# Designing a minibinder against a DUF7344 domain-containing protein from Natrialba

Target sequence: MDNWEGMFLDSVYDMLSETRCRYVLYHLNEVEETTVKELARVVTRREQDKPDEDNVTISLIHDHLPRLAGVGVIDYERANGTVETTDRFDPARETIERSKRTELEGGSSSTELTENR

Starting binder: SKRKKIVDEALEKVPDFLKEDEEFKKLLEEAIESGLSEKALDTLIEEIKNSKNESEAKSAVETLKEIVKLKNQ

Every structure and every verdict on binding below is computed from a modelled interface; none has been measured.

## The outward side of helix 5

Lys58 of the binder sits on helix 5. Is K58Y likely to strengthen binding?

No, it is probably neutral: this variant is predicted to bind about as well as the starting design, which remains the best design so far. Lys58 has no steady contact with the target, and neither does the tyrosine that replaces it. The mutation swaps a long, charged side chain for a bulky aromatic one, but at a position that does not take part in the modelled interface. That probably explains why so large a chemical change makes so little difference.

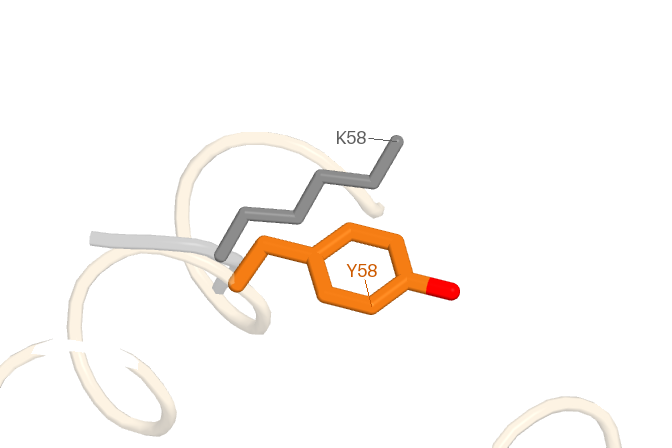
Close-up of K58Y, with the old side chain in gray and the new one in orange; target residues are blue in these views, but none is close enough to be drawn here. Only one of the repeated predictions is pictured each time, with dashes for its possible hydrogen bonds; the text counts only contacts that most of the models share.

## Helix 4 beside Ile58 and His62

Two helix 4 mutations come together in the next variant, L44I and E47S. Thinking about the pair for the binder: worth it?

Probably, yes. A gain in binding over the best design so far is predicted, and both mutations are carried forward. The contacts do not explain why. Leu44 lies against the target's Ile58, and Ile44 does the same. Glu47 hydrogen-bonds to the target's His62, and Ser47 reaches nothing steadily. Elsewhere, the binder's Ile67 loses its contact with Ile58. On paper the interface has shrunk, yet the prediction improves. Because the mutations arrive together, neither can be given the credit.

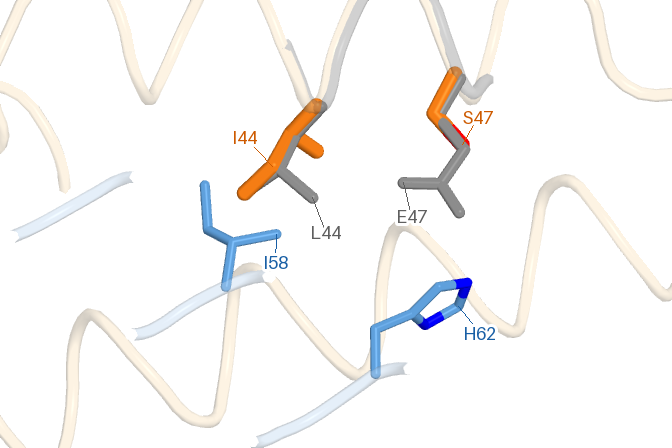
Close-up of L44I and E47S, with the target's Ile58 and His62.

## The entry loop and helix 5

Leu36 is in the binder's loop ahead of helix 4, and Ser59 is on helix 5. Does combining L36I with S59K do anything to binding at all?

Yes, it weakens it, and by a large margin in the prediction. The best design so far stays as it was, with Leu36 and Ser59. The contacts give little warning of this. Leu36 lies against the target's Asp54, and so does Ile36. Ser59 only grazes His62, and Lys59 has no steady contact. The loss of such a marginal touch hardly seems enough to account for a large drop, and the variant cannot show which mutation is responsible.

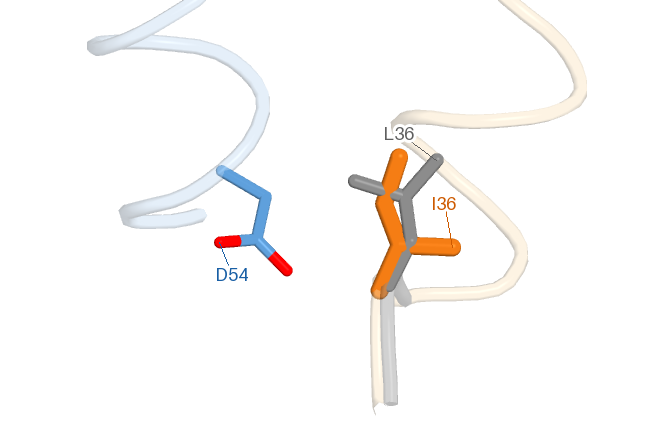
Close-up of L36I, with the target's Asp54.

Ser59 changes again, this time alongside Glu66, further along helix 5. Is the pair S59T and E66Q likely to strengthen binding?

No, probably neutral: the prediction is level with the best design so far, which is kept. Thr59 now rests against His62, where serine made only slight contact. Glu66 touches the target's Ile61 and forms a salt bridge with its Arg78. Gln66 still touches both residues, but it has no charge, so the salt bridge is gone. The small gain at 59 may offset the loss at 66, or neither may matter much; the pair cannot say which.

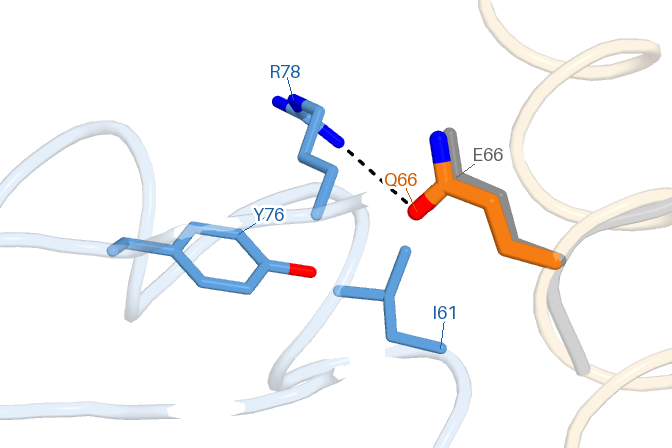
Close-up of E66Q, with the target's Ile61, Tyr76 and Arg78.

## Helix 4 at His62

Position 47 on helix 4 now holds a serine. Thinking about S47L for the binder: worth it?

Probably, yes. Binding is predicted to improve on the best design so far, and Leu47 is carried forward. Ser47 has no steady contact with the target, whereas Leu47 lies against His62. The binder's Glu66 also gains a hydrogen bond to the target's Tyr76. The likely reason is size: leucine is large enough to fill space that serine leaves empty. With a single mutation, the predicted gain belongs to this position.

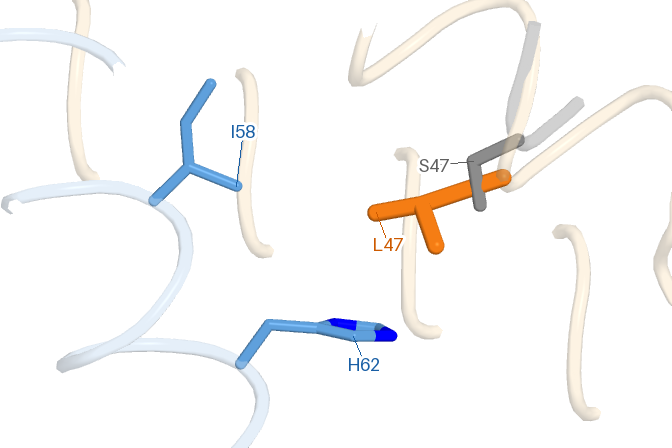
Close-up of S47L, with the target's Ile58 and His62.

## The loop and helix 4 around Asp54

Ser37 is the loop residue next to Leu36. Does S37V do anything to binding at all?

Yes, it is predicted to weaken it, so the best design so far keeps its serine. Ser37 hydrogen-bonds to the target's Asp52, touches Asp54, and also hydrogen-bonds to Asp54 through its backbone. Val37 keeps both contacts with Asp54 but loses the bond to Asp52, since its side chain is purely hydrocarbon. That loss is the likely cause. The binder's Ile67 picks up a contact with Ile58, which evidently does not make up for it.

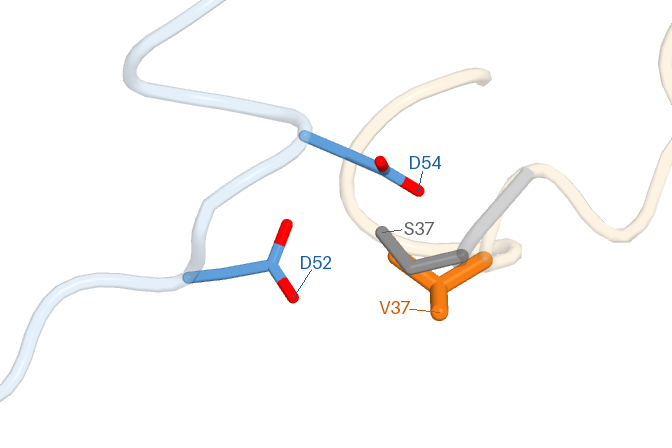
Close-up of S37V, with the target's Asp52 and Asp54.

Ala40 is near the start of helix 4. Is A40L likely to strengthen binding?

No, it probably weakens it, and the predicted drop from the best design so far is large. Alanine stays. Ala40 rests against Asp54; Leu40 does too, and adds Ile58. Ile67 also gains a contact with Ile58. Meanwhile the neighboring loop suffers: Leu36 loses Asp54, and Ser37 loses its hydrogen bonds to both Asp52 and Asp54. The larger side chain probably crowds the loop out of place, so contacts gained at one position cost more at others.

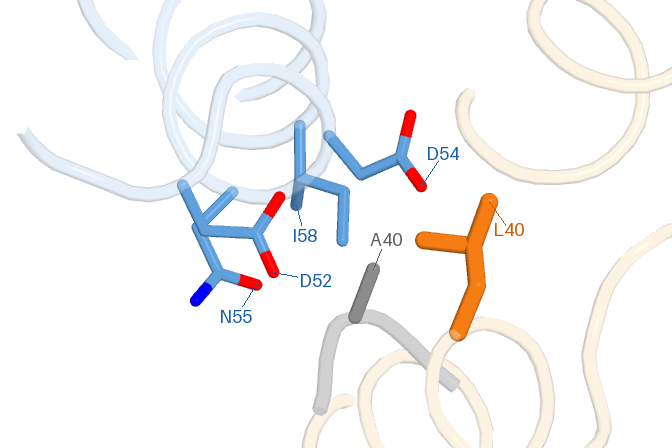
Close-up of A40L, with the target's Asp52, Asp54, Asn55 and Ile58.

Back in the loop, a smaller side chain is tried at position 36. Thinking about L36A for the binder: worth it?

Probably not; binding is predicted to fall below the best design so far, which keeps Leu36. Leucine lies against Asp54, while alanine just grazes it. On helix 5, Ile67 loses Asp54 and Thr57 but gains Ile58, and Lys71 no longer rests against Asp54. Alanine is probably too short to fill leucine's place, and the contacts around Asp54 thin out with it.

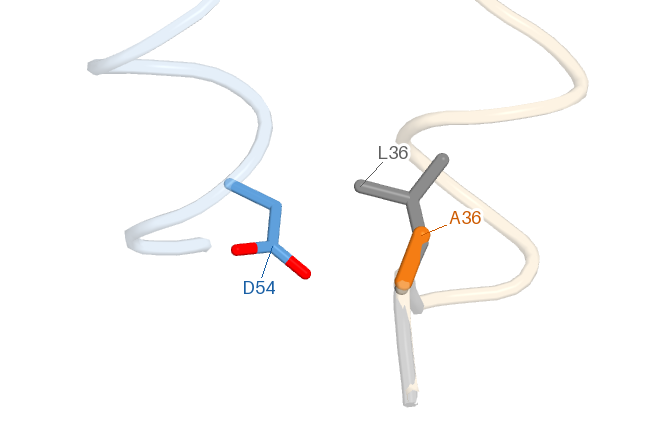
Close-up of L36A, with the target's Asp54.

Next come two positively charged side chains, one in the loop and one on helix 4. Does the pair L36K and A40R do anything to binding at all?

Yes, it weakens it, with a large predicted loss; the best design so far is unchanged. Leu36 and Ala40 both lie against Asp54, which is negatively charged, so a lysine and an arginine might look like natural partners. The prediction does not bear that out. The model does not settle on a trustworthy placement for this binder, so no new contacts can be read, and the cause stays open between the two mutations.

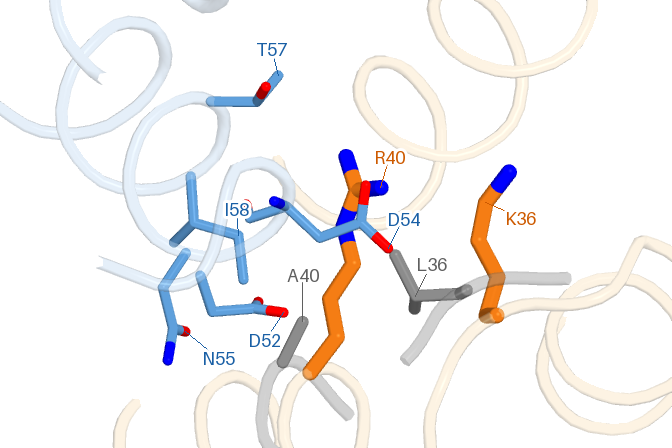
Close-up of L36K and A40R laid onto the earlier design's pose, with the target's Asp52, Asp54, Asn55, Thr57 and Ile58.

## Helix 5 against Ile61 and His62

Thr63 is on helix 5. Is T63L likely to strengthen binding?

No, it probably weakens it relative to the best design so far, which keeps the threonine. Thr63 touches the target's Ile58, Ile61 and His62, and hydrogen-bonds to His62. Leu63 still touches Ile61 and His62, but loses Ile58 and the hydrogen bond, which its hydrocarbon side chain cannot make. Nearby, Glu66 loses its contact with Ile61 and its bond to Tyr76, while Ile67 trades Asp54 for Ile58. Losing threonine's polar group is a likely part of the cause.

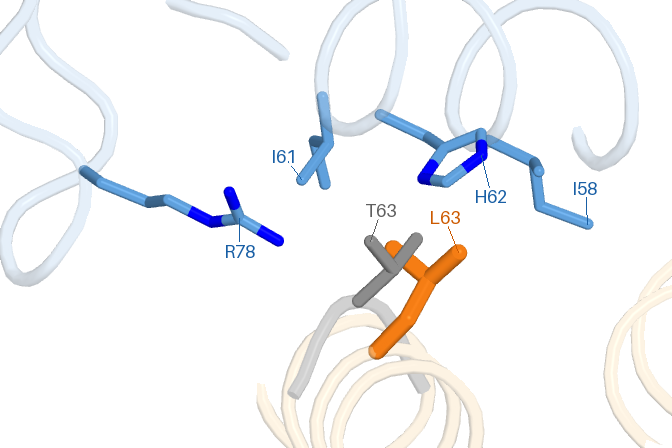
Close-up of T63L, with the target's Ile58, Ile61, His62 and Arg78.

## The loop again, with helix 4

This variant joins a loop mutation, L36R, to L47S on helix 4. Thinking about the two for the binder: worth it?

Probably not; binding is predicted to fall far below the best design so far, which stays as it is. Before the change, Leu36 lies against Asp54 and Leu47 against His62. Afterward the binder has no reliably modelled position, so nothing can be said about what Arg36 or Ser47 touches. Ser47 gives up the larger side chain that went with a predicted gain earlier, but how much of this drop belongs to it cannot be separated from L36R.

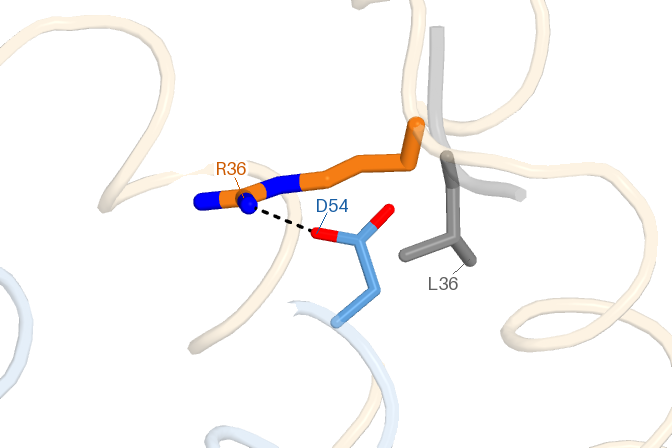
Close-up of L36R, with the target's Asp54.

Asparagine is uncharged but polar. Does L36N, on its own, do anything to binding at all?

Yes, it weakens it, and the predicted loss is large. The best design so far keeps leucine. Asn36 has no steady contact with the target, where Leu36 had Asp54. The damage spreads: Ser37 and Ile67 no longer rest against Asp54, and Leu70 loses its backbone hydrogen bond to the target's Lys37. A smaller, polar side chain is probably a poor substitute for leucine's greasy bulk here.

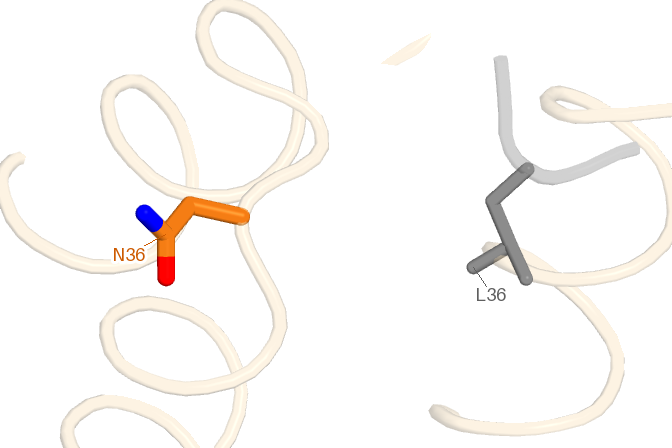
Close-up of L36N, with the old binder laid onto the new pose; no target residue is close enough to be drawn.

An aromatic ring is the next candidate at position 40. Is A40F likely to strengthen binding?

No, it probably weakens it, again by a large margin against the best design so far, so Ala40 remains. Phe40 touches Asp54, as alanine does, and adds Ile58. In exchange, Leu36 loses Asp54 and Ser37 loses its hydrogen bonds to Asp52 and Asp54. These are the same loop losses seen with leucine, which fits the inference that a large side chain here disturbs the loop.

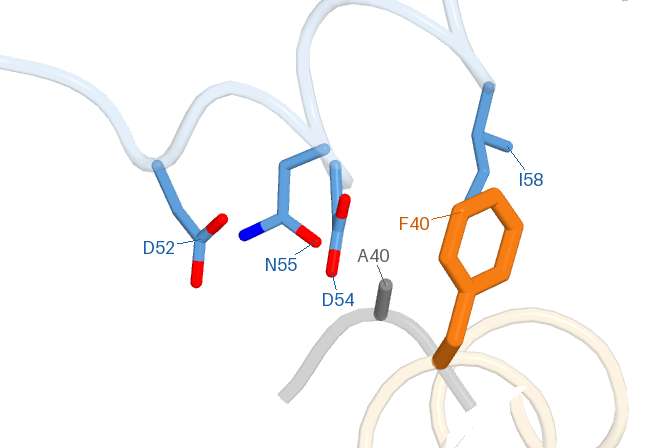
Close-up of A40F, with the target's Asp52, Asp54, Asn55 and Ile58.

Thr43 is one turn further along helix 4. Thinking about T43L combined with L36N: worth it?

Probably not; a large fall from the best design so far is predicted, and neither mutation is kept. Thr43 hydrogen-bonds to the target's Asn55 and touches Ile58, while Leu43 has no steady contact. Asn36 has none either. The binder also sits differently on the target, so comparing residue by residue explains little. L36N alone already brings a large predicted loss, which leaves the effect of T43L unknown.

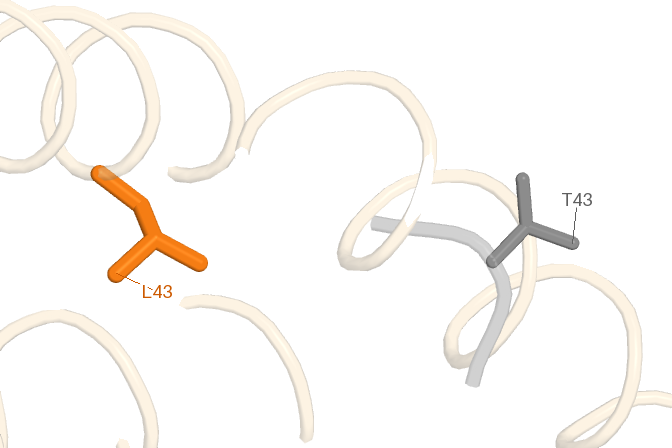
Close-up of T43L, with the old binder laid onto the new pose; no target residue is close enough to be drawn.

Now a polar side chain at position 40 is paired with a slight trim on helix 5. Does A40Q with I67V do anything to binding at all?

Yes, it weakens it, and the predicted loss is large; the best design so far stands. Gln40 touches Asp54 and Ile58, yet Leu36 and Ser37 lose the same loop contacts as with leucine or phenylalanine at 40. Ile67 rests against Asp54 and Thr57, whereas the shorter Val67 only grazes Ile58 and Ile61. Crowding by glutamine is a plausible cause, but the share due to I67V cannot be isolated.

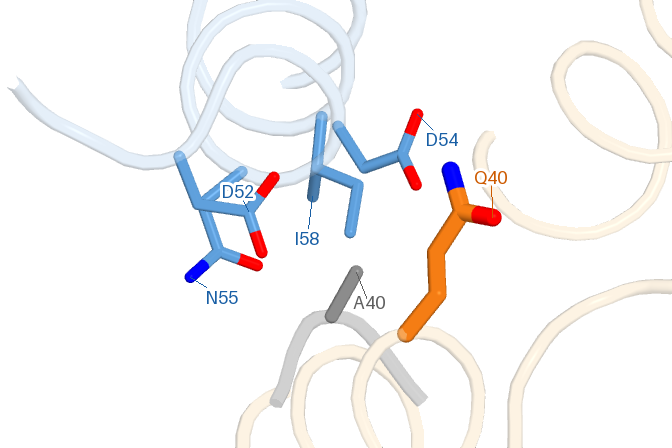
Close-up of A40Q, with the target's Asp52, Asp54, Asn55 and Ile58.

## Helix 5 at Tyr76 and Arg78

Glu66 is changed once more, this time alone. Is E66L likely to strengthen binding?

No, probably neutral: it is predicted to match the best design so far, which is left unchanged. Glu66 touches Ile61 and Arg78, hydrogen-bonds to Tyr76 and forms a salt bridge with Arg78. Leu66 can make neither polar interaction, but it still touches Ile61 and Arg78. Those retained contacts may be enough to hold the prediction level.

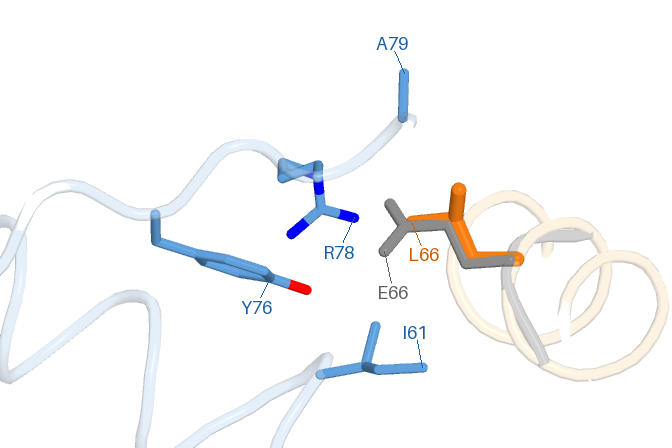
Close-up of E66L, with the target's Ile61, Tyr76, Arg78 and Ala79.

## The complete interface

The best design overall is the starting binder with L44I and E47L, the latter reached by way of serine. It is predicted to bind far more strongly than the start.

Final binder: SKRKKIVDEALEKVPDFLKEDEEFKKLLEEAIESGLSEKALDTIIELIKNSKNESEAKSAVETLKEIVKLKNQ

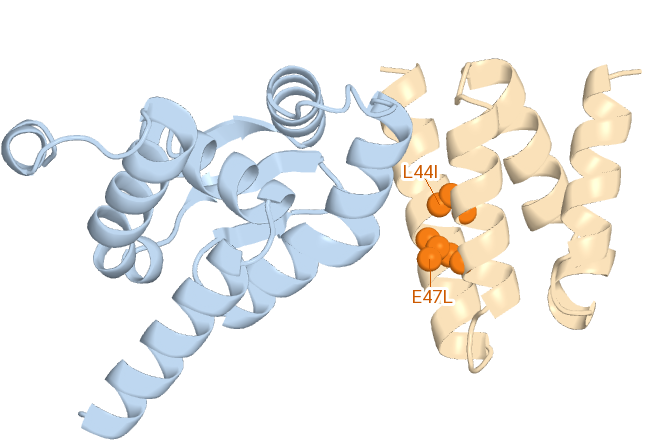
The whole final complex, with the target in pale blue, the binder in pale orange, and the side chains that differ from the start as orange spheres.

## What this target wants from a binder

The predictions favor a close fit around the target's Asp52 and Asp54. At position 36 they favor leucine: alanine and asparagine each lower predicted binding on their own, and isoleucine, lysine and arginine do so in company with other mutations. Position 37 favors serine, which can hydrogen-bond to Asp52. Position 40 favors a small side chain. Leucine and phenylalanine there each bring a large predicted loss, as do the pairs containing glutamine or arginine, so an added contact with Ile58 is no bargain if the loop lets go.

Around His62, the predictions favor a large apolar side chain at position 47, where leucine does better than serine, and threonine at 63, which combines contact with a hydrogen bond. Isoleucine at 44 belongs to the best design, but its own contribution is unresolved, as are those of the changes at 43 and 67.

Position 66 looks tolerant: leucine is predicted to be neutral, as is glutamine alongside S59T, so the salt bridge with Arg78 seems dispensable. Position 58, which has no steady contact, appears free to vary. Lys69, Leu70 and Lys71 also touch the target in the model, but they are never mutated here, so their importance is untested. What to avoid, above all, is bulk at 40 and the loss of leucine at 36.